Editing a nanobody against a SPIN-DOC-like zinc-finger protein

The starting design is a 119-residue nanobody that rests all three binding loops (CDRs) on the SPIN-DOC-like zinc-finger domain-containing protein of Intoshia linei. Structures and effects on binding are all computer predictions, and none has been measured.

Target: MGKRTFFNDEWTKKYGVVSQNDKALCIIDDCMQTLVRDSYVIKRHFQNSHHITKSDEVIGRQVKIYFDQLKSTINLQVEEEKNWKRIIETSLLLSIFSIFYLS

Starting nanobody: QVQLVESGGGLVQAGGSLRLSCGASGTTSTPFGPGWYRQASGKQRELVASINTLLDTKYADSVKGRFTISRDNAKNTVYLQMNSLKPEDTAVYYCKAYFIVNGLIQEYWGQGTQVTVSS

The predicted pose of the binder on its target:
């Protein structure tokens, strides 16, 4: 592991983990176990907890659901930021208008 | 802010039925791994039922055949139908789910609802 926190994309396909913060998060059957980003640790968790019961197809479907949800929440966050910027701009304009009124 | 709110608890006679609901507010995303847990007085919290994103269900042995978990993603609601209730089912029932918030999967619990089964 060292100080490198790179996430290996092959882990997602093989072991059903995703990147979250500086860790790997197991999403198989909504396990949600947090694992260090290390091939040995991730492989061992998969073998001990999921290997017998999960095919590559099932892993792929659960991974797709996760990324679809992540994409959806990012899109909503962008819309909220646009709305927040509009609120700030309107408040600034009202403040400027108030100054003119007083002067 | 995501909040889970349970409802449907109460007092019921043995052999009776209750339907618990767990609604989510403050999000439009569907939950990951929603489930019901219970904690009887003086005992540890235990899993009762869960349903994953592929709709596979898991039940505690003590409730199999009597309880049914289901979800309605359109309403962002999870249900626990409890039939043939026994006094040993008496507990506080909590719902738990995971949601993606700020790009991170985070765990949420409801406040709990009391279920009391009288003999």
């Amino acid at each position: 592991m060292g100080k490198r926190t790179f996430f290996n994309d092959e882990w997602t396909k093989k072991y059903g983990v995703v990147s979250q913060n500086d860790k790997a998060l197991c999403i198989i059957d909504d396990c949600m176990q947090t694992l260090v980003r290390d091939s040995y640790v991730i492989k061992r968790h998969f073998q001990n907890s999921h290997h017998i019961t999960k095919s590559d197809e099932v892993i792929g479907r659960q991974v797709k659901i996760y990324f679809d949800q992540l994409k959806s929440t990012i899109n909503l966050q962008v819309e909220e930021e646009k709305n927040w910027k509009r609120i700030i701009e309107t408040s600034l304009l009202l403040s400027i208008f108030s100054i003119f009124y007083l002067s | 802010q995501v909040q889970l709110v349970e409802s449907g608890g109460g007092l019921v006679q043995a052999g009776g039925s209750l339907r618990l609901s767990c609604g989510a507010s403050g999000t439009t995303s569907t939950p990951f791994g929603p489930g019901w847990y219970r904690q009887a007085s003086g005992k540890q919290r235990e899993l009762v039922a869960s349903i994953n994103t592929l709709l596979d269900t898991k039940y505690a042995d003590s409730v199999k055949g009597r309880f049914t978990i289901s979800r309605d993603n359109a309403k962002n609601t999870v249900y626990l139908q409890m039939n043939s209730l026994k006094p040993e089912d008496t507990a506080v029932y909590y719902c738990k789910a995971y949601f993606i918030v700020n790009g991170l999967i985070q765990e949420y619990w409801g406040q709990g609802t009391q279920v009391t089964v009288s003999s």

Numbering is sequential along each chain. Nanobody CDR1 and CDR2 meet the target's Asp29–Asp30 loop and an adjacent helix. CDR3 spans that helix, from Tyr66 to Thr73, and the target's strand residues Gln20, Leu25 and Met32. Each design edits the best nanobody so far, called the parent sequence, and is compared with it.

Gly33Ser/Gly103Pro/Leu104Ile alters a backbone hydrogen-bond partner of target Asp30 and two CDR3 residues beside target Gln20. Predicted binding is much weaker. Ser33 and Ile104 preserve the old contacts, but nanobody Asn52 loses its hydrogen bond to target Asp29. Proline and a branched neighbor may strain CDR3.

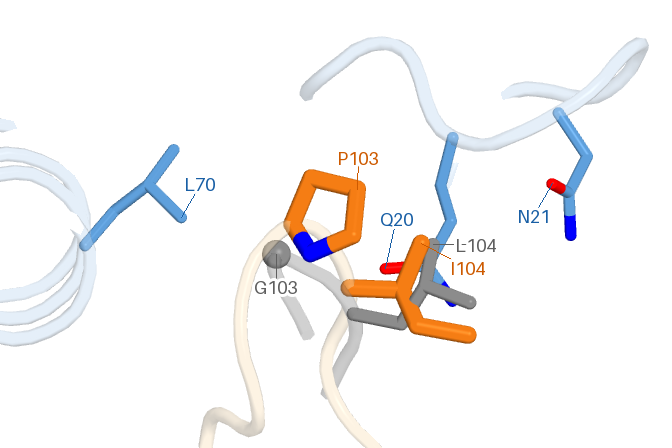
Leu104Ile and Gly103Pro near target Gln20, Asn21 and Leu70, with old side chains gray, new ones orange and target residues blue. Here and below, any dashes link polar atoms that lie close in one sampled model; the text goes by what most predictions agree on, which may be fewer bonds.

In Ser29Ile/Ile100Trp/Ile105Pro, the serine only grazes the target helix. Ile100 lies against target Tyr66, Gln69, Leu70 and Thr73, while Ile105 contacts target Leu25, Met32 and Tyr66 and hydrogen-bonds through its backbone to Gln20. Computed binding drops sharply, and no reliable pose emerges. Tryptophan may crowd the helix, and proline lacks a backbone NH to donate.

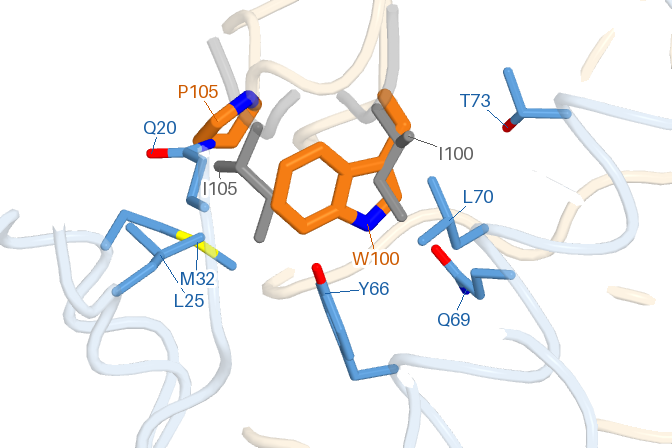
Ile100Trp and Ile105Pro among target Gln20, Leu25, Met32, Tyr66 and Leu70.

Thr30Asn/Thr53Ile/Ile100Pro replaces a threonine brushing target Gln69, another bound to target Asp30 through its backbone, and the isoleucine on the helix. Predicted affinity is lower. Ile53 keeps the backbone bond, but Pro100 no longer reaches target Tyr66 or Gln69, which probably costs useful packing.

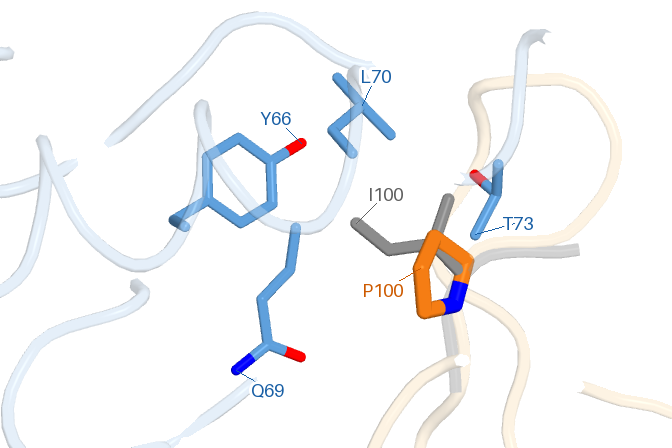
Ile100Pro beside target Tyr66, Gln69, Leu70 and Thr73.

Phe32Arg/Leu54Ile/Leu104Gln changes the ring lying against target Asp30, Met32, Tyr66 and Gln69, along with leucines touching target Arg61 and Gln62, and Gln20, respectively. The set is predicted to be tolerated, with no clear gain, and the parent sequence stays. Arg32 forms a salt bridge with target Asp30 and a hydrogen bond to Gln69, and Gln104 bonds to target Asn21. These polar contacts may offset lost packing on target Tyr66 and Arg61.

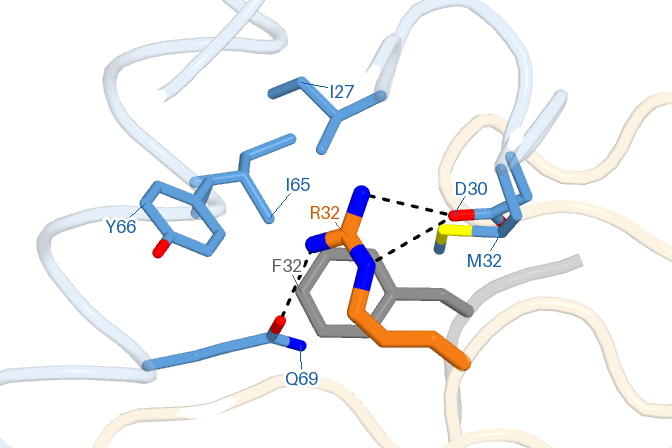
Phe32Arg amid target Asp30, Met32, Tyr66 and Gln69.

Gly33Asn/Asn52Leu/Ile100His edits the residues hydrogen-bonded to target Asp30 and Asp29, together with the helix-facing isoleucine. Computed binding goes down. The pose shifts, with His100 leaving target Tyr66 and Gln69 for Ile74 and Gln77. Leu52 cannot form a side-chain hydrogen bond, so both sites may contribute to the loss.

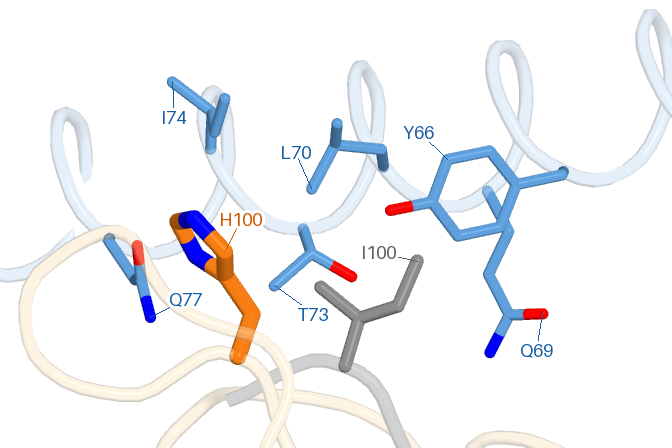
Ile100His along the target helix from Tyr66 to Gln77.

Ser29Lys/Tyr98Leu/Ile105Val lengthens the serine near the helix and shrinks two residues covering target Met32. The combination is predicted to be damaging. Lys29 gains a hydrogen bond to target Ser72, and Leu98 and Val105 keep the same partners. The smaller side chains may cover this hydrophobic patch less fully.

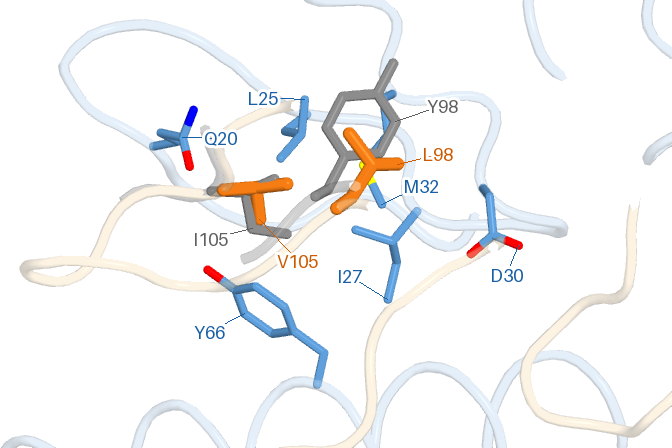
Ile105Val and Tyr98Leu near target Leu25, Met32 and Tyr66.

Tyr98Phe/Leu104Ile/Ile105Arg revisits the residues over target Met32 and the leucine on target Gln20. Predicted affinity is far lower. Arg105 bonds to the backbone of target Met32 but gives up Tyr66. A charge in this hydrophobic patch is a plausible cause, although Ile104 has also appeared in an earlier large loss.

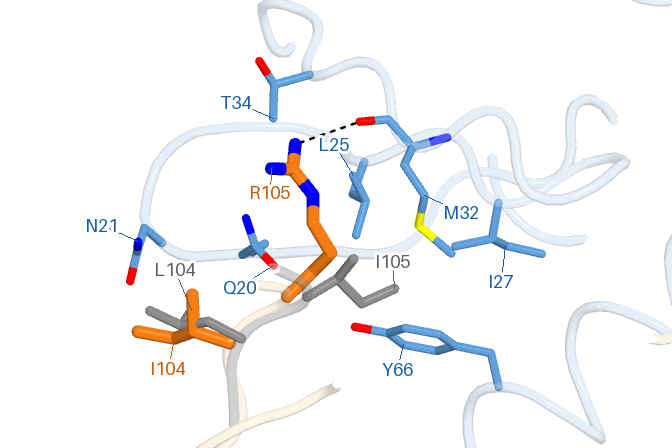
Ile105Arg and Leu104Ile by target Gln20, Leu25, Met32 and Tyr66.

Thr53Ile/Ile100Leu/Gly103Pro changes the threonine on target Asp30 and Ile65, the isoleucine on the helix, and a glycine skimming target Gln20 and Leu70. Predicted binding is weaker. Leu100 retains target Gln69 and Leu70 but misses Tyr66 and Thr73, suggesting that shape matters here as well as hydrophobicity.

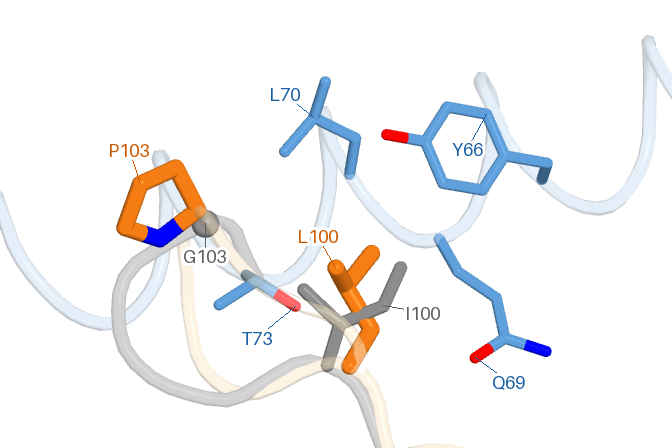
Ile100Leu and Gly103Pro against target Tyr66, Gln69, Leu70 and Thr73.

Thr28Phe/Ser29Thr/Leu54His replaces two CDR1 residues that barely reach the target helix and the leucine on target Arg61 and Gln62. Predicted binding is stronger, and all three edits enter the parent sequence. Phe28 rests on target Leu76, Thr29 on target Thr73, and His54 hydrogen-bonds to target Gln62. Nanobody Thr53 adds a bond to target Asp30, while Asn52 loses its bond to Asp29. Better helix coverage and new polar pairing may both help.

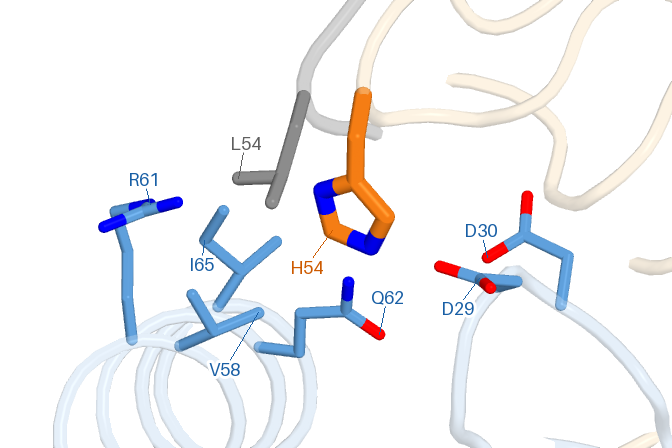
Leu54His near target Arg61, Gln62 and Ile65.

Phe32Tyr/His54Leu/Ile105Leu adds a hydroxyl to the ring on target Met32 and Tyr66, reverts the histidine on target Gln62, and reshapes the isoleucine on target Leu25. Predicted affinity is lower. Tyr32 and Leu105 keep the existing contacts, and Tyr32 bonds to the backbone of target Ile65. The loss of the His54 bond to target Gln62 and the added Thr53 bond to target Asp30 may outweigh this.

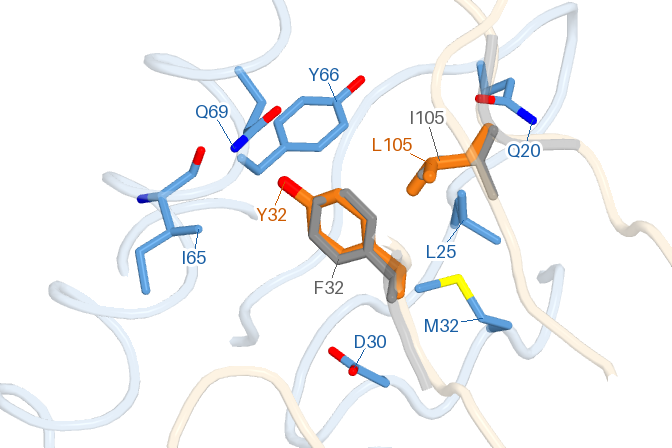
Phe32Tyr and Ile105Leu around target Leu25, Met32, Ile65 and Tyr66.

Tyr98Glu/Gly103Pro/Leu104Trp alters the tyrosine on target Met32 and the CDR3 pair beside target Gln20. These edits are predicted to be highly damaging, and the pose becomes uncertain. Glutamate is a poor chemical match for methionine, and the other edits may distort the loop.

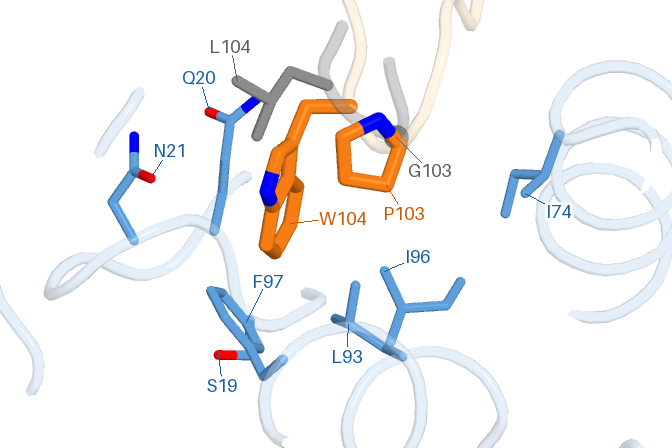
Leu104Trp and Gly103Pro with target Gln20, Asn21 and Ile74.

Gly33Lys/Gly103Ile/Ile105Trp enlarges the glycines near target Asp30 and Leu70 and the isoleucine on target Leu25, Met32 and Tyr66. Computed binding falls steeply. Without a dependable pose, crowding is only a tentative explanation.

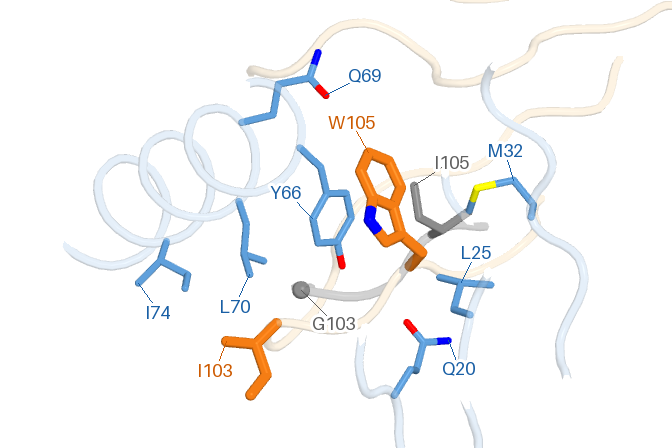
Ile105Trp and Gly103Ile near target Gln20, Leu25, Tyr66 and Leu70.

Phe32Pro/Thr53Pro/Tyr98Leu removes both aromatic rings on target Met32 and the threonine bonded to target Asp30. Predicted binding is much weaker, with no settled pose. The prolines probably sacrifice both aromatic packing and hydrogen bonding to the aspartate.

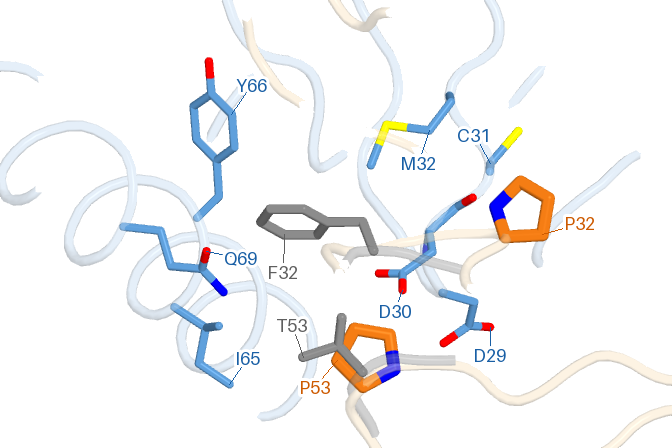
Phe32Pro and Thr53Pro, overlaid on the parent sequence's pose, near target Asp30, Met32 and Tyr66.

Thr30His/Tyr98Pro/Leu104Val changes a threonine now hydrogen-bonded to target Gln69 and the residues on target Met32 and Gln20. Computed binding goes down. His30 and Val104 stay with their partners, whereas Pro98 makes no lasting contact. Uncovering target Met32 is a likely cost.

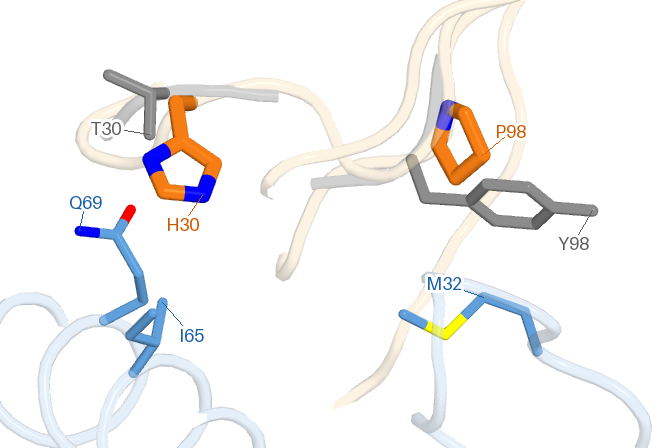
Thr30His and Tyr98Pro near target Met32, Ile65 and Gln69.

Thr30His/Gly33Asn/Asp56Tyr replaces the threonine on target Gln69, the glycine bonded to target Asp30, and an aspartate close to the like-charged target Asp29. The set is predicted to be advantageous and joins the parent sequence. His30 lies against target Gln69, Asn33 adds packing on target Asp30 while keeping the backbone bond, and Tyr56 rests on target Asp29, whose backbone now bonds to nanobody Asn52. Relief of charge repulsion is a plausible reason, though no design tests Asp56Tyr alone.

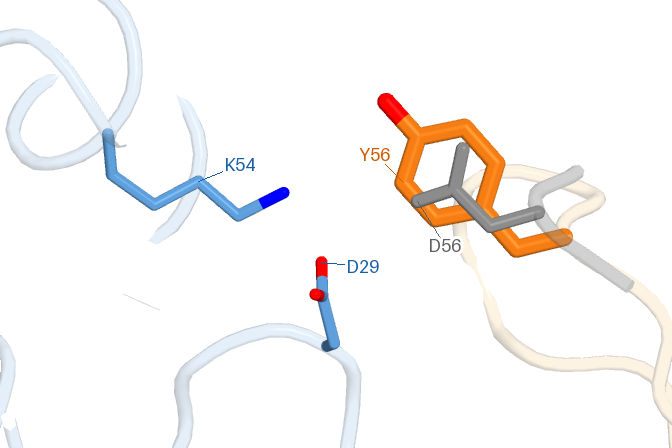
Asp56Tyr beside target Asp29 and Lys54.

His30Ser/Asn33Lys/Ile105Trp edits the residues on target Gln69 and Asp30 and the isoleucine over target Leu25, Met32 and Tyr66. Predicted affinity is far lower, and no credible pose is found. Lys33 and Trp105 have appeared together with this result before, so one or both may be too large.

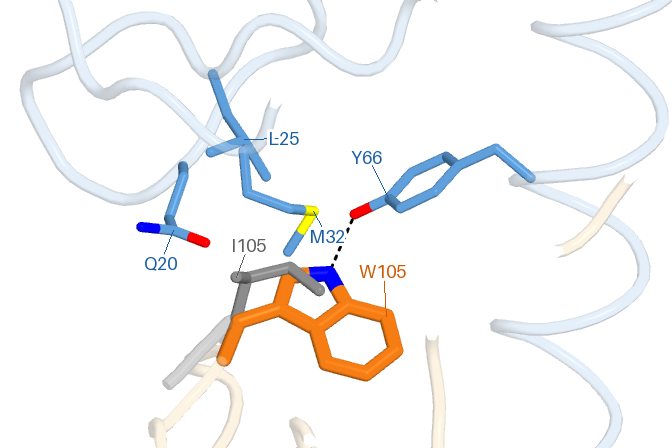
Ile105Trp among target Gln20, Leu25, Met32 and Tyr66.

The best design overall carries Thr28Phe/Ser29Thr/Thr30His/Gly33Asn/Leu54His/Asp56Tyr. Its predicted binding is much stronger than that of the starting design, and its interface is modelled with confidence.

Final nanobody: QVQLVESGGGLVQAGGSLRLSCGASGTFTHPFNPGWYRQASGKQRELVASINTHLYTKYADSVKGRFTISRDNAKNTVYLQMNSLKPEDTAVYYCKAYFIVNGLIQEYWGQGTQVTVSS

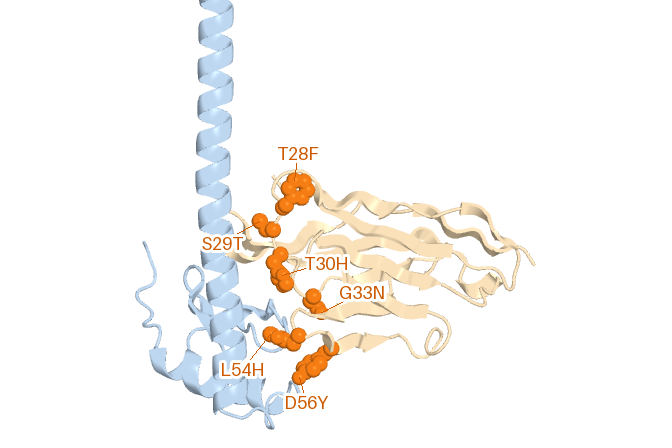
The final complex, with the target pale blue, the nanobody pale orange and side chains that differ from the start as orange spheres.

The predictions favor a hydrophobic core with polar contacts around it, although edits always come in groups and individual roles are inferred. Nanobody Ile100 suits the target helix from Tyr66 to Thr73, and Ile105 suits target Leu25, Met32 and Tyr66 while its backbone bonds to Gln20. Every design replacing either isoleucine has weaker predicted binding. Nanobody Phe32 and Tyr98 cover target Met32, with arginine at 32 tolerated in one combination.

At the target's acidic Asp29–Asp30 loop, the predictions favor neutral hydrogen-bonding residues at nanobody positions 33, 52 and 53, and tyrosine over aspartate at 56. Nanobody His54 pairs well with target Gln62. They disfavor proline at the loop positions tried, lysine at 33, bulk or charge at 105, and replacing Gly103 or Tyr98.